Shaping a nanobody to a DUF2845 protein

The site on this DUF2845 domain-containing protein from Gammaproteobacteria poses a mixed chemical problem. Greasy side chains that need shelter from water lie beside arginines and backbone groups that need polar partners. Structures and binding changes here come from a computational model's assessment of predicted interfaces, not from measurement.

Target: MRHLVCTALLLASTLANAQSLECYSSERFGTELLKVGDSERAVIEKEPDREVQLETIFGGAAGYRYDFYKRNRTIQVYVRHGVIIRICRVPD

Starting nanobody: QVQLVESGGGLVQAGGSLRLSCTASGYTLSSYFKAWYRQAPGKERELVAAISPDGKTKYADSVKGRFTISRDNTKNTVSLQMDSLKPEDTAVYYCNAPEDEIVEYPGREFWGQGTQVTVSS

Modelled complex:
């Protein structure tokens, strides 16, 4: 099961922290803030730990997700058409 | 709360046909994408067919020409017509309704509980 938190079949290994998955309009990186609507360049300048190419259900390219590994969470920054469209915190 | 309910699964001989149906209860999902996934024992879940709100479709190569996805927004239903069934089509089939076309995007998404399809040789 690789589906998002909205699938009943994801009863999995994150039971204790499932309720802490949250998405925001902004996230702080050091002294700077990344916001929905900011450029992809601003994300890359923060040196993400992982880059994942996103696909549509129809098989086409759909931008990128950039992952930032923090102490006990991962910040996921979704980019499409060169701008941030969503920022989420995922418990590790 | 929205529930997706699959029906139409069962046992069929190779070469036969089945029609799966998935109906959303409680709320219309006409602006949502619809998809059928399947998972056979010991295998990863795979996309079988998808359809956009405006009718664009995609099929897995293994089912092209044999399966047809369709939607009826008046009945809040998505269907999968499965013809020329093969033993390799044996799996649990899941209905899926994501709000966004991006795979694994954190957004509203609904899943059915699954319906078994078994194709005997």
């Amino acid at each position: 099961m690789r589906h998002l938190v909205c699938t009943a079949l994801l009863l999995a290994s994150t039971l204790a922290n499932a309720q802490s998955l949250e998405c925001y309009s902004s996230e702080r990186f050091g002294t700077e803030l990344l916001k929905v609507g900011d450029s992809e360049r601003a994300v890359i300048e923060k040196e993400p730990d992982r880059e994942v190419q996103l696909e549509t259900i129809f098989g086409g390219a759909a931008g990128y997700r950039y992952d930032f590994y923090k102490r006990n969470r991962t910040i996921q920054v979704y980019v499409r058409h060169g701008v941030i469209i969503r920022i989420c915190r995922v418990p590790d | 709360q929205v529930q997706l309910v699959e029906s139409g699964g069962g046992l069929v001989q190779a070469g036969g046909s089945l029609r799966l149906s998935c109906t959303a209860s409680g709320y219309t999902l006409s602006s949502y994408f619809k998809a059928w996934y399947r998972q056979a024992p010991g295998k990863e879940r795979e996309l079988v067919a998808a359809i956009s709100p405006d009718g664009k479709t995609k099929y897995a190569d293994s089912v092209k020409g044999r399966f047809t996805i369709s939607r009826d927004n008046t009945k809040n239903t998505v269907s999968l017509q499965m013809d020329s069934l093969k033993p390799e089509d044996t799996a649990v089939y899941y209905c899926n309704a994501p709000e966004d076309e991006i795979v694994e995007y954190p957004g509203r998404e609904f899943w059915g509980q699954g319906t078994q399809v078994t194709v005997s040789s």

Numbering is sequential along each chain, not by an antibody scheme. Residues are the binder's unless marked as the target's. Initially, F33 in CDR1, framework L47 and several CDR2 residues gather around the target's I57–F58 loop, while CDR3 runs alongside target E55–I57 and reaches the strands bearing target Y78, R80 and R86. This design is the first running best.

Problem: What does F33Y + E101L do, in CDR1 and CDR3?

Solution: Predicted binding is greatly reduced, and no reliable pose emerges. F33 had rested against target F58, while E101 bonded to the backbone of target I57 and formed a salt bridge with target R80. Leucine cannot pair with that charge, a plausible but unisolated cause.

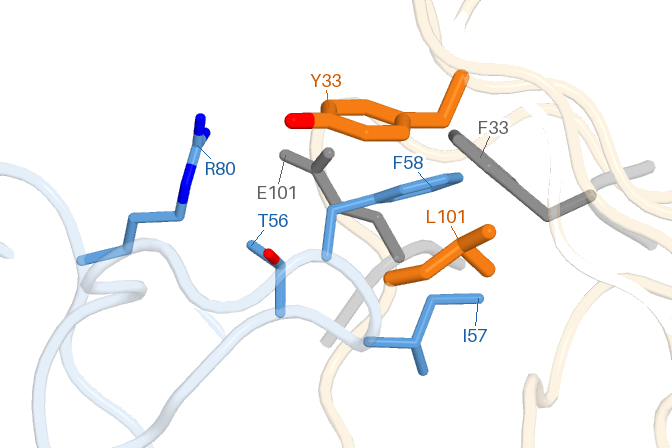
F33Y + E101L near target T56, I57, F58 and R80, with old side chains gray, new ones orange and target residues blue. Dashes in these pictures mark polar contacts in a single prediction; the text goes by what most predictions agree on, which may be fewer bonds.

Problem: How does K56Y + Y105A, in CDR2 and CDR3, compare with the start?

Solution: It ranks far worse, with no dependable pose. K56 had touched target F58, and Y105 had covered target Y78, I85 and R86. Alanine is probably too small to replace that ring.

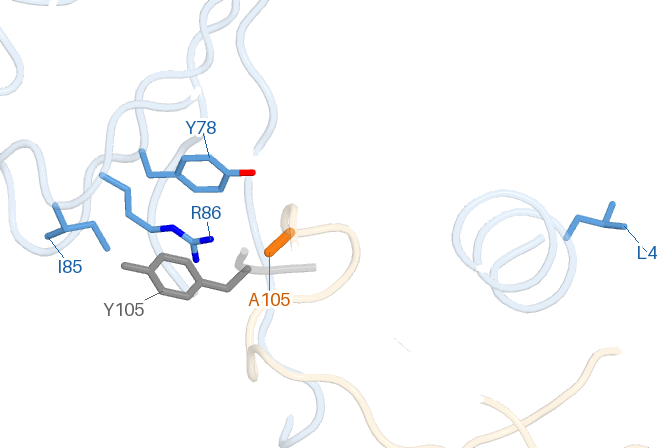
Y105A near target Y78, I85 and R86.

Problem: What follows from A35P + Y105F, in CDR1 and CDR3?

Solution: Computed binding drops sharply, and the model cannot place the binder confidently. Phenylalanine keeps the ring at 105 but lacks the hydroxyl. A35 only grazed target I57, so proline there may act by disturbing the nanobody's fold.

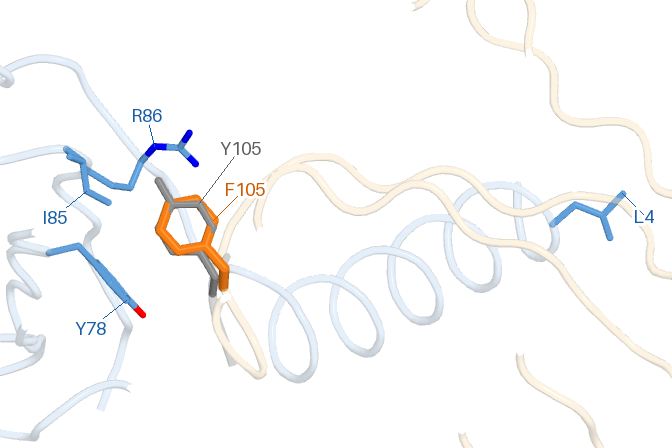
Y105F near target Y78, I85 and R86.

Problem: What is the effect of E101D + V103I, both in CDR3?

Solution: The pair is predicted to be beneficial. The shorter D101 keeps the backbone bond to target I57 and the salt bridge to target R80, and adds contact with target I57 and F58. The larger I103 keeps its backbone bond to target E55 and now also lies against that residue. D100 gains a bridge to target R80, though L47 loses target I57 and K58 its hydrogen bond to target F58. A snugger CDR3 may explain the gain. Both changes enter the running best.

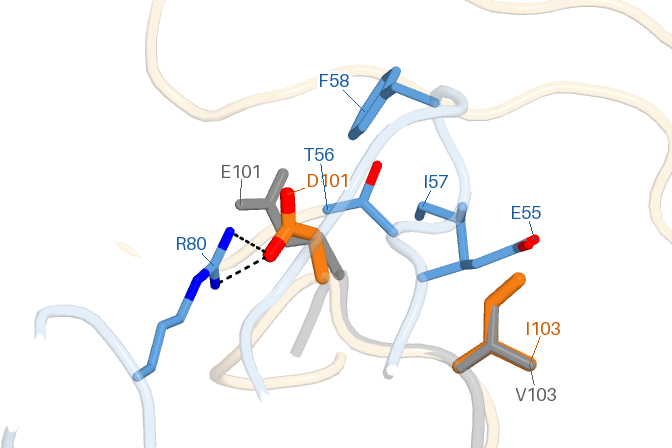
E101D + V103I near target E55, T56, I57, F58 and R80.

Problem: How does CDR3 respond to I102V + I103P + P106F?

Solution: Computed binding falls steeply, and the pose shifts. V102 loses isoleucine's contacts with target L54 and R80. P103, lacking an amide hydrogen, gives up the backbone bond to target E55. P106 had nestled against target L21, C23, Y78 and C88 and hydrogen-bonded to target R86, which F106 merely brushes.

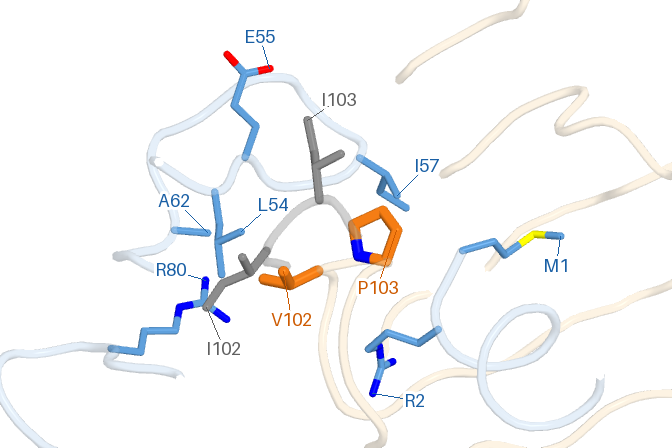
I102V + I103P near target L54, E55, I57, A62 and R80.

Problem: What about I102Y + P106N in the same loop?

Solution: By the model, this variant is much less likely to bind, and its pose is uncertain. Tyrosine may be too bulky for the space by target L54, A62 and R80, and polar asparagine may suit proline's largely greasy patch poorly.

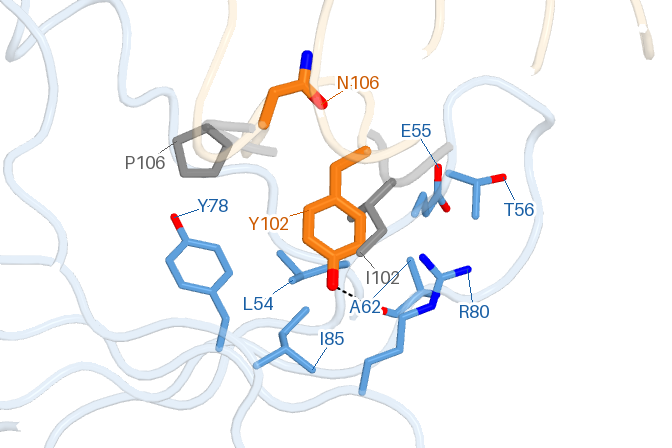
I102Y + P106N near target L54, A62, Y78, R80 and I85.

Problem: Where does S52P + K56R + Y105F, in CDR2 and CDR3, rank?

Solution: It ranks worse. Positions 52 and 56 both let go of target F58, as do F33 and D101, while F105 keeps tyrosine's partners. L47 gains contacts and E99 bridges to target R86, apparently without making up for the looser hold on target F58.

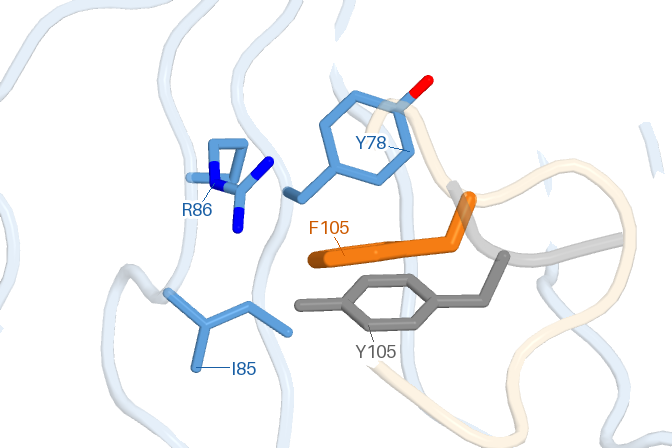
Y105F near target Y78, I85 and R86.

Problem: What does K56R + K58H + E104G bring to CDR2 and CDR3?

Solution: Predicted binding is improved. H58 keeps lysine's contact with target F58 and restores the hydrogen bond to its backbone. R56 only skims target F58, and position 104 remains marginal to target Y78. F33 and L47 gain contact with target I57, and D101 trades packing against target T56 for hydrogen bonding. Histidine's ring with a polar nitrogen seems well suited here, though its share is unknown. All three changes carry forward.

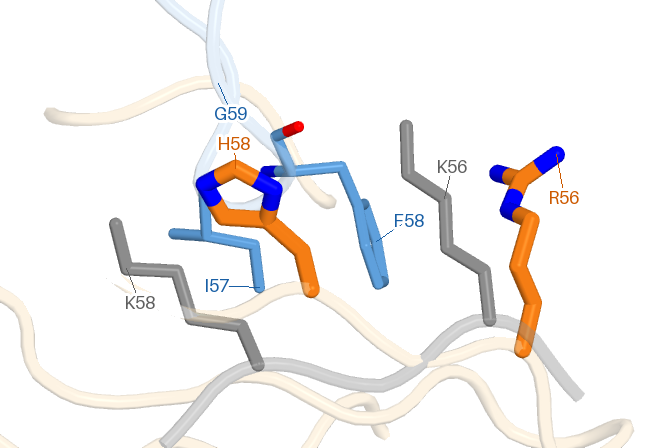
K56R + K58H near target I57, F58 and G59.

Problem: How does P98R + Y105F fare in CDR3?

Solution: The model ranks it worse. R98 meets target I57, which proline hardly reached, but F33, L47 and D101 lose their packing there, perhaps displaced. F105 again keeps its partners, so the contacts reveal no cost of losing the hydroxyl.

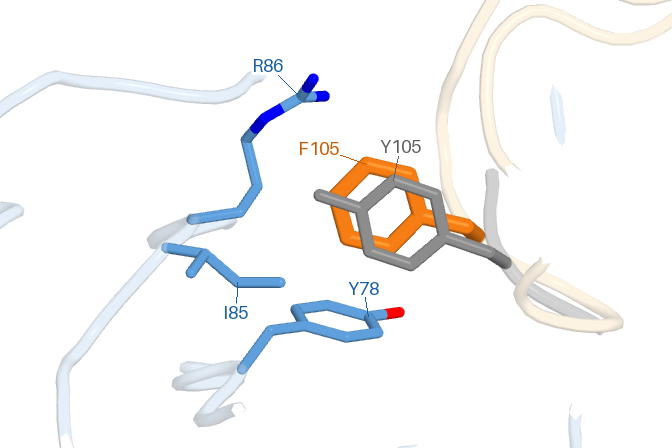
Y105F near target Y78, I85 and R86.

Problem: What happens with I51V + S52L + D101Y, in CDR2 and CDR3?

Solution: The set is predicted to be strongly deleterious. Position 51 loses its faint touch on target F58, while L52 keeps serine's contact. Y101 retains the backbone bond to target I57 but loses the hydrogen bonds to target T56 and the salt bridge to target R80. The pose shifts and F33 leaves the target loop, suggesting that added bulk cannot replace polar pairing.

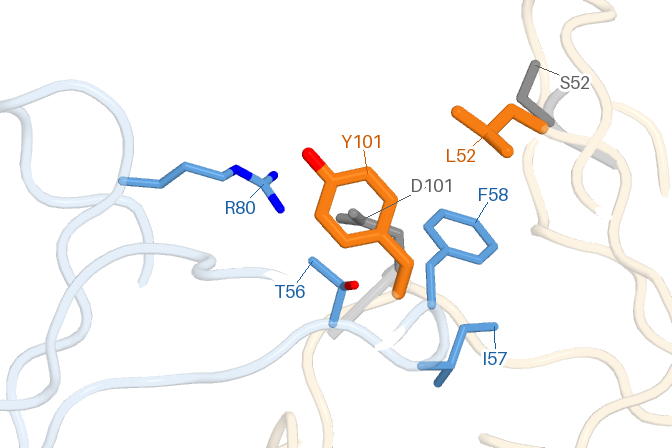
S52L + D101Y near target T56, I57, F58 and R80, with the old binder laid onto the new pose.

Problem: And S52L + H58S + D101H, in the same loops?

Solution: Computed binding goes far down, leaving no trustworthy pose. Serine at 58 offers target F58 less surface, leucine at 52 may crowd it, and histidine at 101 lacks the negative charge that paired with target R80.

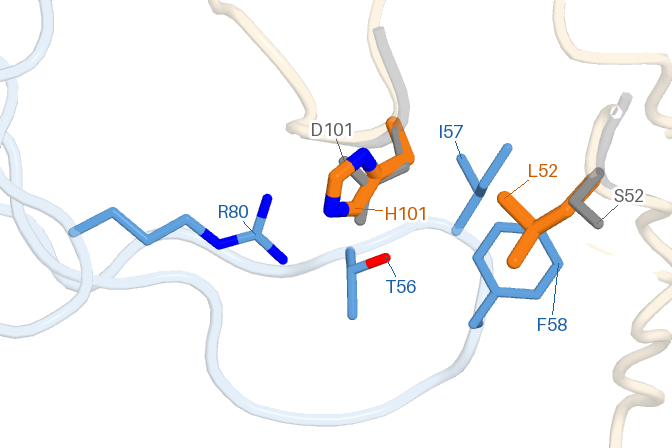
S52L + D101H near target T56, I57, F58 and R80, with the variant laid onto the earlier pose.

Problem: What comes of T57W + I102L + Y105D, in CDR2 and CDR3?

Solution: The variant ranks much worse. W57, like threonine, scarcely reaches target F58. L102 keeps target L54 but loses target A62 and R80. D105 exchanges the ring's packing for a salt bridge to target R86. The pose shifts, breaking hydrogen bonds from D101 to target T56 and P106 to target R86. Charge pairing apparently cannot offset these losses.

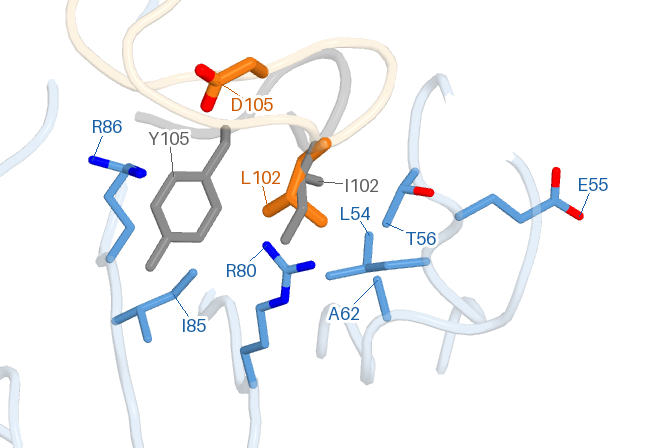
I102L + Y105D near target L54, A62, R80, I85 and R86, with the old binder laid onto the new pose.

Problem: How does R56K + P106V, in CDR2 and CDR3, compare?

Solution: Predicted binding is heavily reduced. Position 56 stays peripheral to target F58. V106 touches target N17, A18 and L21, abandoning target C23, Y78, C88 and the bond to R86, while Y105 loses target I85. Proline's rigid ring may be what seats this stretch.

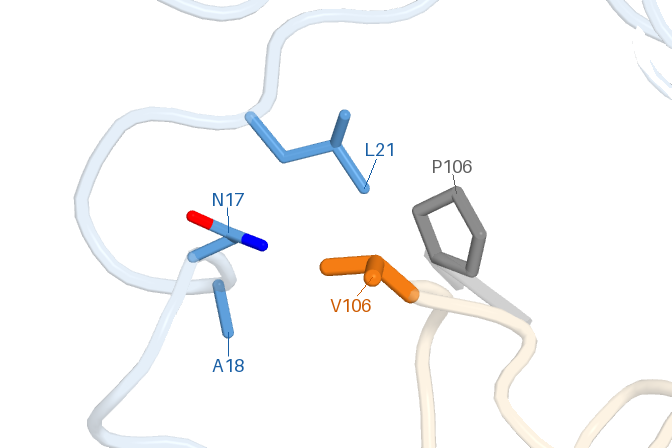
P106V near target N17, A18 and L21, with the old binder laid onto the new pose.

Problem: What does the model make of S52T + I102P, in CDR2 and CDR3?

Solution: It finds binding far less likely and settles on no firm pose. Threonine adds a methyl beside target F58. Proline removes isoleucine's reach toward target L54 and may distort the backbone between hydrogen-bonded D101 and I103.

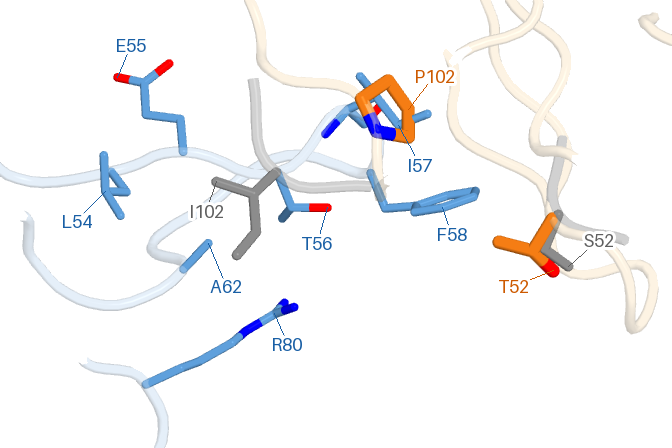
S52T + I102P near target L54, F58, A62 and R80, with the variant laid onto the earlier pose.

Problem: What is the result of F33Y + D101E, in CDR1 and CDR3?

Solution: The pair is predicted to be roughly neutral. Y33 keeps phenylalanine's contacts with target I57 and F58. E101 loses the hydrogen bonds to target T56 but preserves the backbone bond to target I57 and the bridge to target R80. This suggests that losing the acid, rather than gaining Y33, hurt round 1. The running best stands.

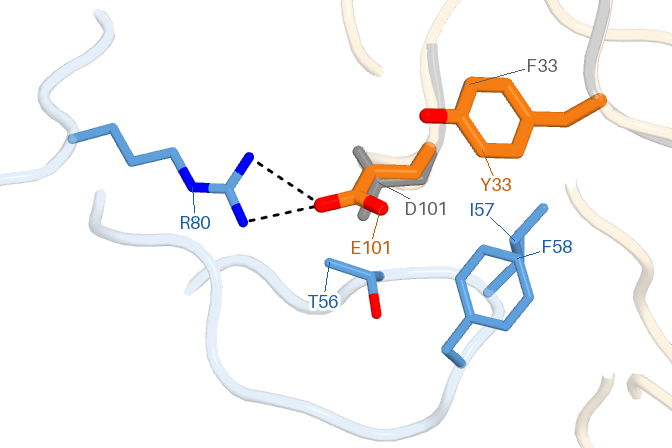
F33Y + D101E near target T56, I57, F58 and R80, with the old binder laid onto the new pose.

Problem: What does R56K + I103V, restoring starting residues in CDR2 and CDR3, do?

Solution: Computed binding goes down markedly. V103 keeps its backbone bond to target E55 but no longer lies against it, and D101 loses its hydrogen bonds to target T56. These modest losses hardly explain so large a fall. R56K, also present in round 13, may contribute despite its faint contact with target F58.

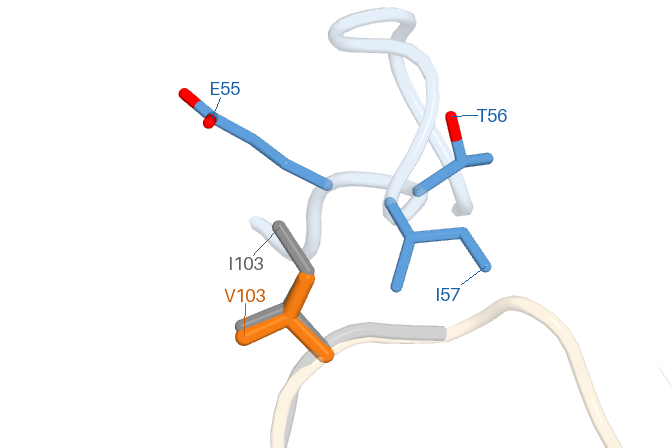
I103V near target E55, T56 and I57.

Problem: How does A50V + I102Y + Y105N perform in CDR2 and CDR3?

Solution: It ranks far worse, without a credible pose. A50 had sat against target I57 and F58, where valine may not fit. Tyrosine again enlarges position 102, and asparagine removes the ring facing target Y78, I85 and R86.

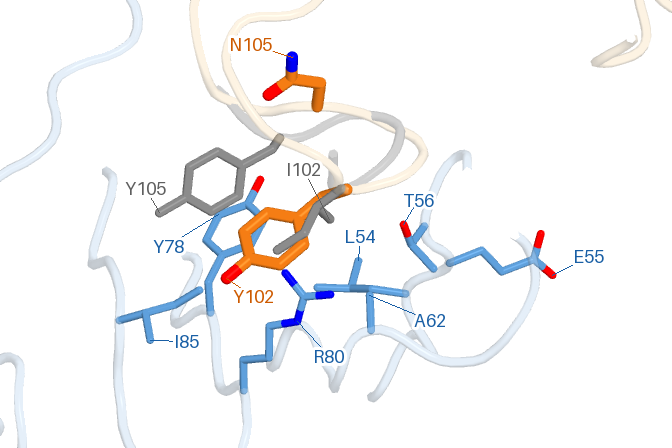
I102Y + Y105N near target L54, A62, Y78, R80 and I85, with the variant laid onto the earlier pose.

Problem: What follows from F33Y + D100S, in CDR1 and CDR3?

Solution: Predicted binding improves. Y33 touches target F58 but loses target I57, and neither D100 nor S100 holds a lasting contact. I102 loses target A62 and Y105 loses target Y78, so the contacts do not explain the gain. Both changes are kept.

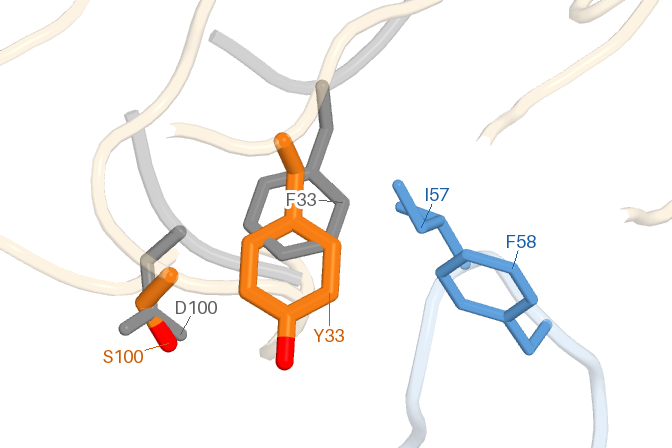
F33Y + D100S near target I57 and F58.

That design is the overall best, ranking far better than the start with a confidently predicted interface. It carries F33Y + K56R + K58H + D100S + E101D + V103I + E104G.

Final nanobody: QVQLVESGGGLVQAGGSLRLSCTASGYTLSSYYKAWYRQAPGKERELVAAISPDGRTHYADSVKGRFTISRDNTKNTVSLQMDSLKPEDTAVYYCNAPESDIIGYPGREFWGQGTQVTVSS

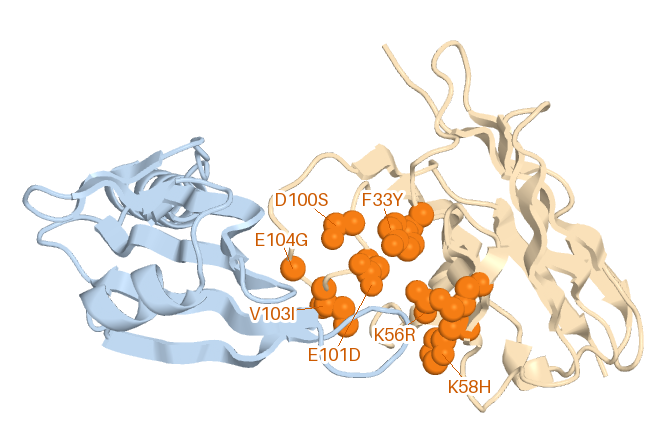
The final complex, with the target pale blue, the binder pale orange and side chains that differ from the start as orange spheres.

Because changes always came in groups, preferences at single positions are inferences. The predictions favor a CDR3 that pairs its backbone with target E55 and I57, with an acid at 101 for target R80, isoleucine at 102 against target L54, and isoleucine at 103 along target E55–I57. They favor tyrosine at 105 beside target R86 and proline at 106 against target L21, C23, Y78 and C88. Around target I57 and F58, they favor an aromatic ring at 33, leucine at 47, small residues at 50 and 52, arginine at 56 and histidine at 58. They disfavor removing the acid at 101, replacing I102 or P106, stripping the ring from 105, and introducing proline into the paired backbone stretch.